# Fitting an antibody to the ubiquitin-like domain of Rhp23

The target is the ubiquitin-like domain of Rhp23, a UV excision repair protein from the fission yeast Schizosaccharomyces pombe. The site spans several strands and their neighbouring loops, where hydrophobic side chains lie alongside lysines and arginines.

Target sequence: MNLTFKNLQQQKFVISDVSADTKISELKEKIQTQQNYEVERQKLIYSGRILADDKTVGEYNIKEQDFIVCMVSRPKT

The binder is an antibody Fv with a heavy chain (HC) and a light chain (LC).

Starting design: VH: QVQLQESGPGLVKPSETLSLTCTVSGFSVSRNNWHWVRQAPGKGLEWLGVIYPDGGTDYNTPFTSRLTISVDTSKNQFSLKLSSVTAADTAVYYCARDDLLAFGHWGQGTLVTVSS VL: EIVLTQSPDFQSVTPKEKVTITCRASQSDDLLLHWYQQKPDQSPKLLIKHLDILESGIPSRFSGSGSGTDFTLTINSLEAEDAATYYCQQNDLTTVTFGQGTKLEIK

Co-folded model of the target and the binder:
Amino acid sequence: MNLTFKNLQQQKFVISDVSADTKISELKEKIQTQQNYEVERQKLIYSGRILADDKTVGEYNIKEQDFIVCMVSRPKT
Amino acid sequence: QVQLQESGPGLVKPSETLSLTCTVSGFSVSRNNWHWVRQAPGKGLEWLGVIYPDGGTDYNTPFTSRLTISVDTSKNQFSLKLSSVTAADTAVYYCARDDLLAFGHWGQGTLVTVSS
Amino acid sequence: EIVLTQSPDFQSVTPKEKVTITCRASQSDDLLLHWYQQKPDQSPKLLIKHLDILESGIPSRFSGSGSGTDFTLTINSLEAEDAATYYCQQNDLTTVTFGQGTKLEIK
């Protein structure tokens, strides 16, 4: 399935070919590859909760028509 | 238009339970995080707790033993119960919607006085 | 656990002047502060979200900035209706903290 993400500036992007068995950690790696957001600085929020790295897309019952919020923290300086 | 409205008794006796309801219109209570905030007369804002779409909660540390937040999806409401109240619990109580970390929607507030 | 300390607690201000309110966090990695305005007998009103994003319907004279532990709300040309109490806030989804408030009055 294709998952749609929104950043805090309301800009959208899509990660394709995601399955219910995909771990959140794997999803963050896909986002890093496509958007250049460092995995360790990503927070993914769905249905009011931060998504845990060791859980799967299916465990959160993420629907294809919904948005996942992708927050990216600033680099440490 | 999302609107929030607090309701409940304005006077509560010491040692009893303060009980308030926030009625949500224009949006499903099951789709966001919802917060309670209070403000004692002449004082600042104090966060009490949050309820998540899955029914889970997190409470501000001083209130963990006395506070219960719950949701009633059939009435599109969420509620607050604060047990063992004292005069220190006299405040205006607000409900608020979590709009991606910021509270973009607030109820008008309801004053609760704890007095004999 | 995060304490937000605002400065000043109170300020008497002249219309059309620039006003700066600060909020300092006791610790910070990636805080996104929010700012609220509250007038007497009213609910708080969101002004600035996510550090520097102006809420819809809020005048452009309001702006937010900051990084690390130091954050600022600025009113570039004060209007009389801006006399109010201002609160900063952080929210990490499990814990919410407000600053103690800054009251602005018109000279």

All structures and outcomes here are computed predictions, not laboratory measurements. Numbering runs sequentially along each chain rather than following an antibody scheme, and residues without an HC or LC label belong to the target.

At the start, HC N33, HC Y52, HC P53 and HC D54 meet the target loop from S47 to R49. HC L101 rests on M71, LC L93 on I45 and I50, and LC H50 on L8. LC D29 pairs with K76, and LC D30 lies against S73. Each step changes the current lead, the best design so far, and is judged against it.

## The hydrophobic patch and CDR-L1

Step 1 combines HC F103L with LC I53E, and the modelled interface deteriorates. Beforehand, HC F103 in CDR-H3 has no lasting target contact, and LC I53 in CDR-L2 only grazes L8. The variant cannot be placed reliably on the target, so contacts do not explain the result.

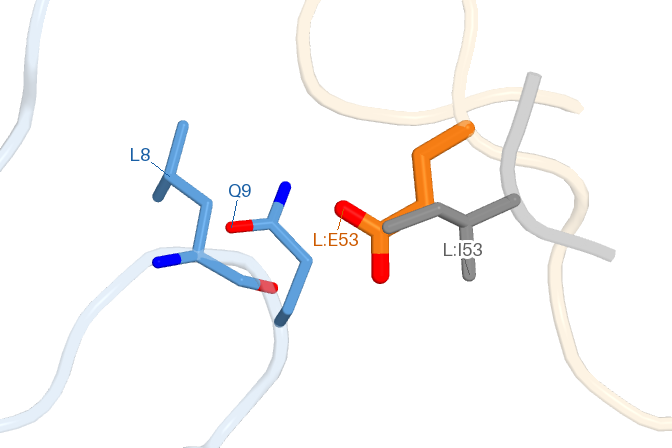
LC I53E near target L8 and Q9, with the old side chain in gray, the new one in orange and target residues in blue. In every panel, a dashed line is a polar contact in that particular model; the discussion ignores those that don't recur across predictions.

Step 2 tries LC L31D/L32I in CDR-L1, and predicted affinity is higher. LC L31 had no consistent partner, whereas the aspartate hydrogen bonds to the backbone of R74. LC L32 only brushed L8 and M71, while the isoleucine sits against K43. HC L101 also gains I45 and LC L93 gains R49, though LC D30 leaves S73. A short hydrogen bond acceptor plausibly suits this stretch of backbone, but either substitution could be responsible. Both carry forward into the current lead.

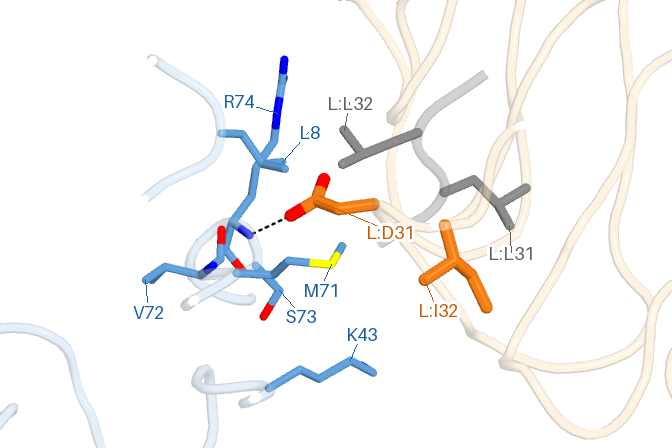
LC L31D/L32I among target L8, K43 and M71 to R74.

Step 3, LC D31Q/L93W, gives a poorer predicted binder. The glutamine lies along M71, V72 and S73, bonding to the backbone of V72 instead of R74. In CDR-L3, tryptophan keeps leucine's contact with I50 but loses R49. LC D29 gains a salt bridge to K43, so new contacts alone do not guarantee progress.

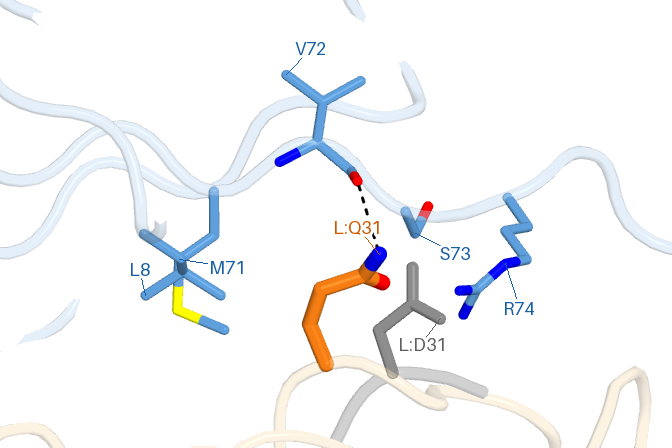
LC D31Q beside target L8 and M71 to R74.

In step 4, LC D31L/I53E is predicted to destabilize the complex. Restoring leucine removes the hydrogen bond to R74, the glutamate gives up isoleucine's contact with L8, and HC L101 loses I45. The polar and hydrophobic losses may both contribute.

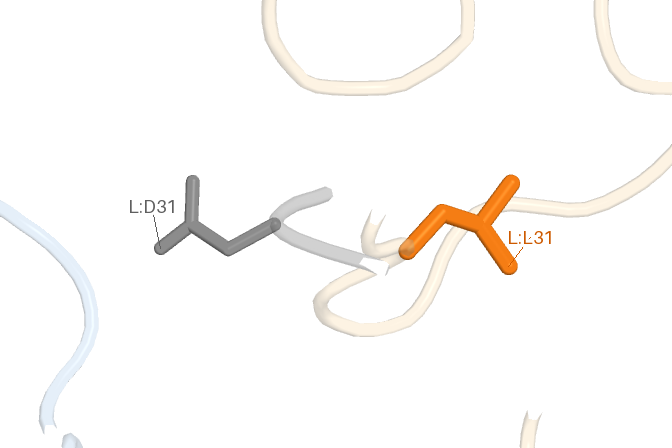
LC D31L, with the old binder overlaid on the new pose and no target residue near enough to draw.

Step 5 pairs HC L100Y with LC D31E, and predicted affinity is lower. In CDR-H3, tyrosine touches V69 just as leucine did. The glutamate rests on M71 and S73 without the R74 hydrogen bond, while LC D29 picks up a salt bridge to K43. Negative charge alone may therefore be insufficient at LC position 31, although the bulkier tyrosine could also be the cause.

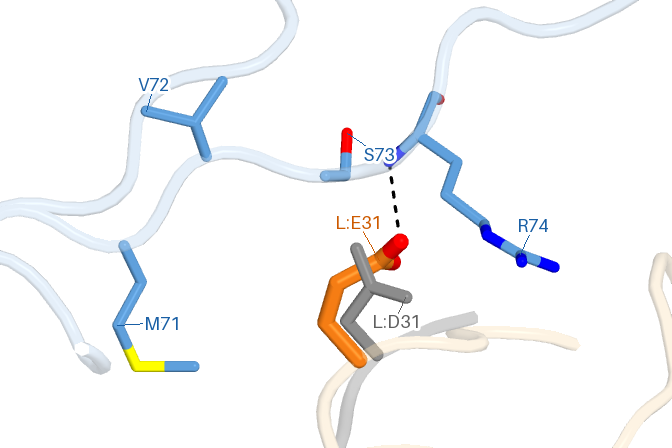
LC D31E alongside target M71 to R74.

## Around I50 and the basic rim

With HC Y52F and LC L93E in step 6, the modelled interface improves. The CDR-H2 ring stays against R49 without its hydroxyl. The glutamate touches I50 and A52, where leucine touched R49 and I50. Hydrophobic contacts also spread: HC L100 reaches I45, HC L101 reaches I50 and LC I32 reaches M71, although HC P53 loosens from S47.

Glutamate can pack with its carbon stem while carrying a charge that suits a basic neighbourhood, which may help here. The two effects are not separated, and both substitutions join the current lead.

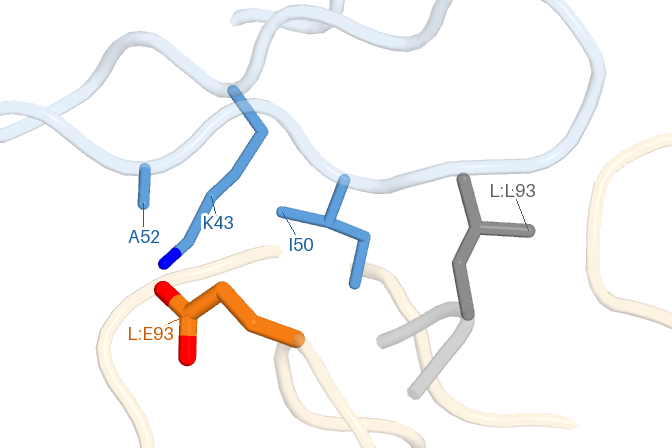
LC L93E near target K43, I50 and A52, with the old binder overlaid on the new pose.

Step 7 introduces LC D30S/L51A, and predicted affinity is essentially unchanged. Serine stays against K43 but loses aspartate's salt bridge to it, and alanine gives up leucine's contact with R74. LC E93 forms its own salt bridge to K43, perhaps compensating. The current lead stays as it is.

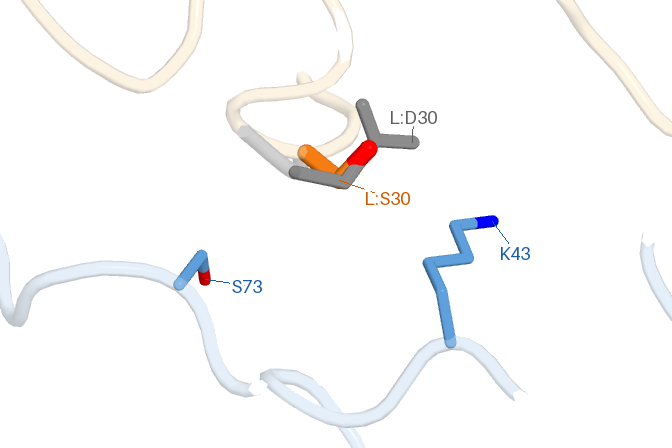
LC D30S next to target K43 and S73.

Step 8, LC D31I/E93L, yields a far poorer predicted binder. Isoleucine loses aspartate's contact with S73, and leucine returns to R49 and I50, leaving A52. The contacts of HC L100 with I45 and HC L101 with I50 disappear, as does the salt bridge from LC D30 to K43. Replacing these acids with hydrophobic residues seems to disturb how the wider interface sits.

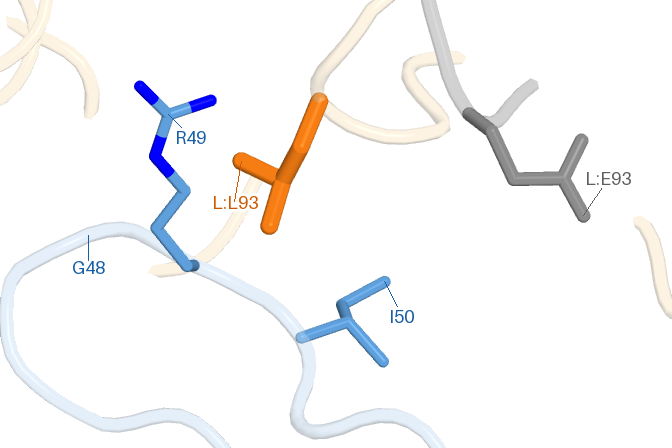
LC E93L by target G48, R49 and I50, with the old binder overlaid on the new pose.

Step 9 makes LC D29W/D52K, which is predicted to destabilize the complex. LC D29 only skimmed E40 and K76, and tryptophan now leans on K43 and I50. However, LC D52 had a salt bridge to R74, and the lysine finds no steady partner. HC N33 also loses its hydrogen bond to the G48 backbone. Reversing a charge that faced arginine is a likely cost.

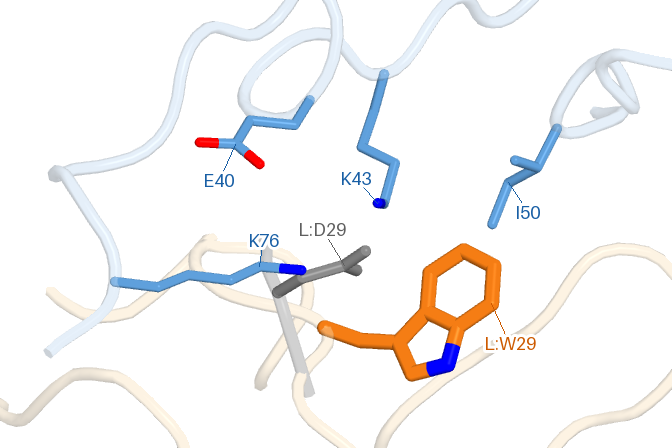
LC D29W among target E40, K43, I50 and K76.

After LC D30A/D31T in step 10, the modelled interface is about as good as before. Both new residues only brush K43. The salt bridge to K43, the packing against S73 and the bond from HC N33 to G48 all go, so the contacts do not explain the tolerance. Neither aspartate appears indispensable, but the pair is not carried forward.

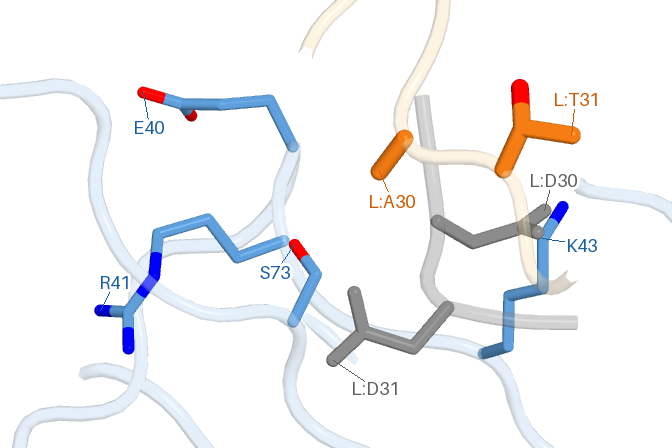
LC D30A/D31T near target E40, R41, K43 and S73, with the old binder overlaid on the new pose.

## The heavy chain and the S47 to R49 loop

Step 11 combines HC N33Y with LC D31F, and predicted affinity is much lower. In the current lead, HC N33 in CDR-H1 bonds to the G48 backbone and LC D31 touches S73. The variant has no trustworthy pose. Large rings may fit poorly where short polar residues approach target loops, but that remains an inference.

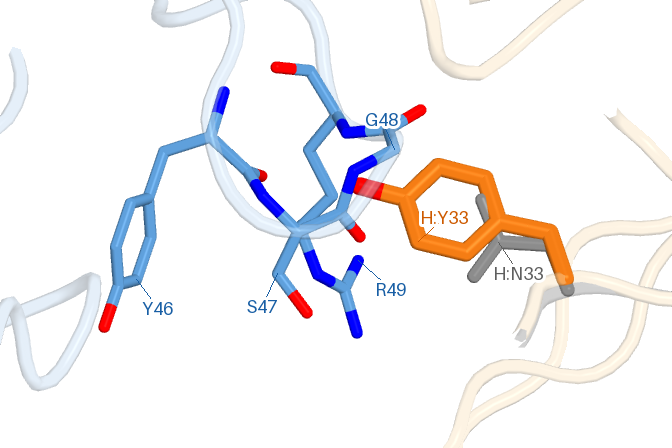
HC N33Y beside target Y46 to R49, with the variant overlaid on the earlier design's pose.

In step 12, HC F52G comes with LC N91F, and the modelled interface deteriorates sharply. Glycine removes the ring that lay against R49. The new LC phenylalanine presses on I50, which asparagine hardly reached, while LC E93 loses both I50 and A52. The pair may uncover the arginine and displace a useful neighbour at the same time.

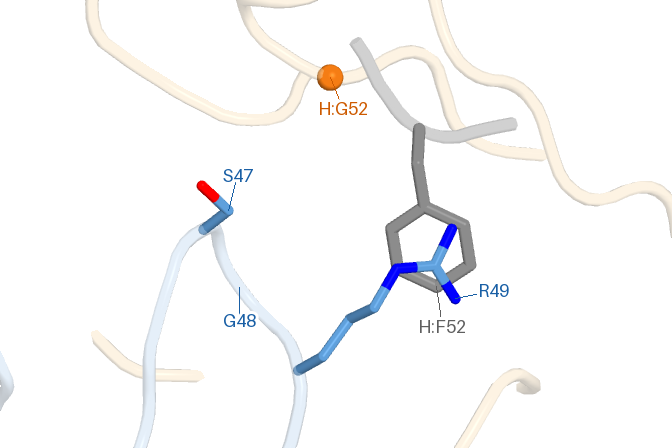
HC F52G facing target S47, G48 and R49.

Step 13 joins HC P53S to LC D30S and gives a better predicted binder. Proline only grazed S47, and its replacement has no stable contact. LC S30 stays against K43 without a salt bridge. HC L101 gains G48, while HC N33 loses its G48 bond and HC L100 loses I45.

These contacts offer no clear explanation. Removing proline might let CDR-H2 settle differently, but neither substitution is tested alone. Both enter the current lead.

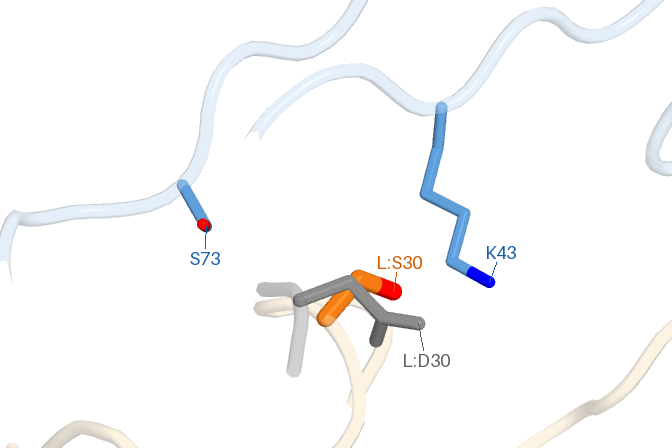
LC D30S with target K43 and S73.

Step 14 tests HC D54K with LC D31Y, and predicted affinity drops. The salt bridge from HC D54 to R49 gives way to a lysine contact with S47, although HC D58 now pairs with the arginine. Tyrosine keeps the S73 contact but lacks the R74 backbone bond that LC D31 makes in the current lead. Either lost polar interaction could matter.

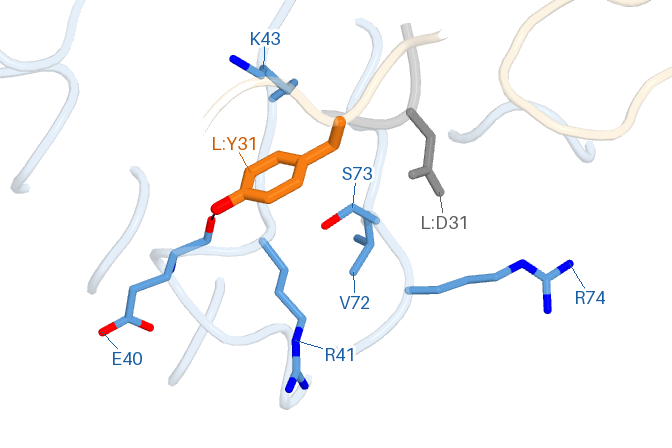
LC D31Y among target E40, R41, K43 and V72 to R74.

Step 15, HC G56R with LC D92E, is predicted to destabilize the complex greatly. Where glycine just reached R49, arginine puts a second positive charge close to it, making repulsion a plausible cause. The LC glutamate loses aspartate's faint contact with I50. LC L51 also leaves R74, and LC E93 leaves I50 and A52.

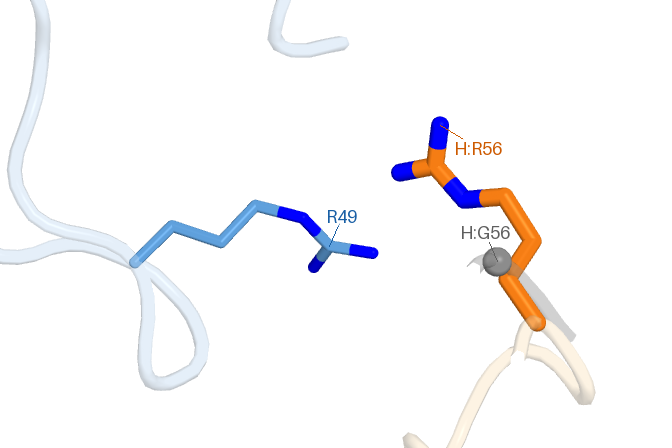
HC G56R next to target R49.

## The whole interface

The best design comes from step 13 and carries HC Y52F/P53S and LC D30S/L31D/L32I/L93E. It is a far better predicted binder than the start, and its interface is modelled with confidence.

Final design: VH: QVQLQESGPGLVKPSETLSLTCTVSGFSVSRNNWHWVRQAPGKGLEWLGVIFSDGGTDYNTPFTSRLTISVDTSKNQFSLKLSSVTAADTAVYYCARDDLLAFGHWGQGTLVTVSS VL: EIVLTQSPDFQSVTPKEKVTITCRASQSDSDILHWYQQKPDQSPKLLIKHLDILESGIPSRFSGSGSGTDFTLTINSLEAEDAATYYCQQNDETTVTFGQGTKLEIK

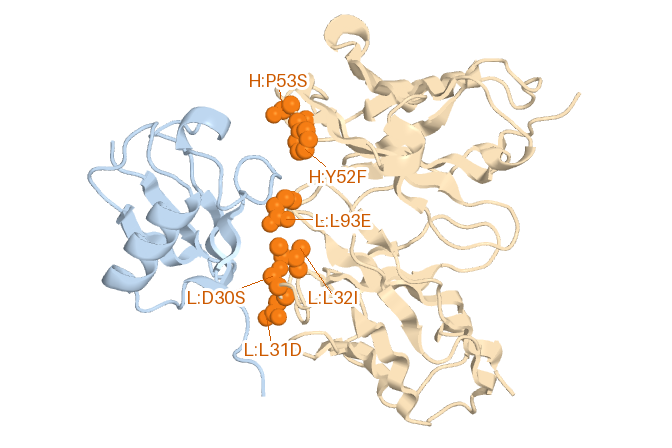
The final complex, with the target in pale blue, the binder in pale orange and side chains that differ from the start as orange spheres.

The predictions favor a hydrophobic centre, with HC L100 on V69, HC L101 on I45, G48 and I50, and LC I32 on K43, I50 and M71. Around it, LC H50 covers L8 and M71, and a glutamate at LC position 93 lies against I50 and A52.

At the rim, each of two arginines gets a packing partner and an acid: aromatic HC F52 and HC D54 for R49, and LC L51 and LC D52 for R74. Short polar side chains supply hydrogen bonds, from HC N33 to the S47 backbone, LC D31 to the R74 backbone and LC S28 to K76. LC position 30 needs no charge.

Because substitutions come in pairs, the cautions are inferences. The predictions favor avoiding long or hydrophobic residues at LC position 31, large rings at HC position 33 and LC position 91, loss of the ring at HC position 52, glutamate at LC position 53, and positive charges facing R49 or R74.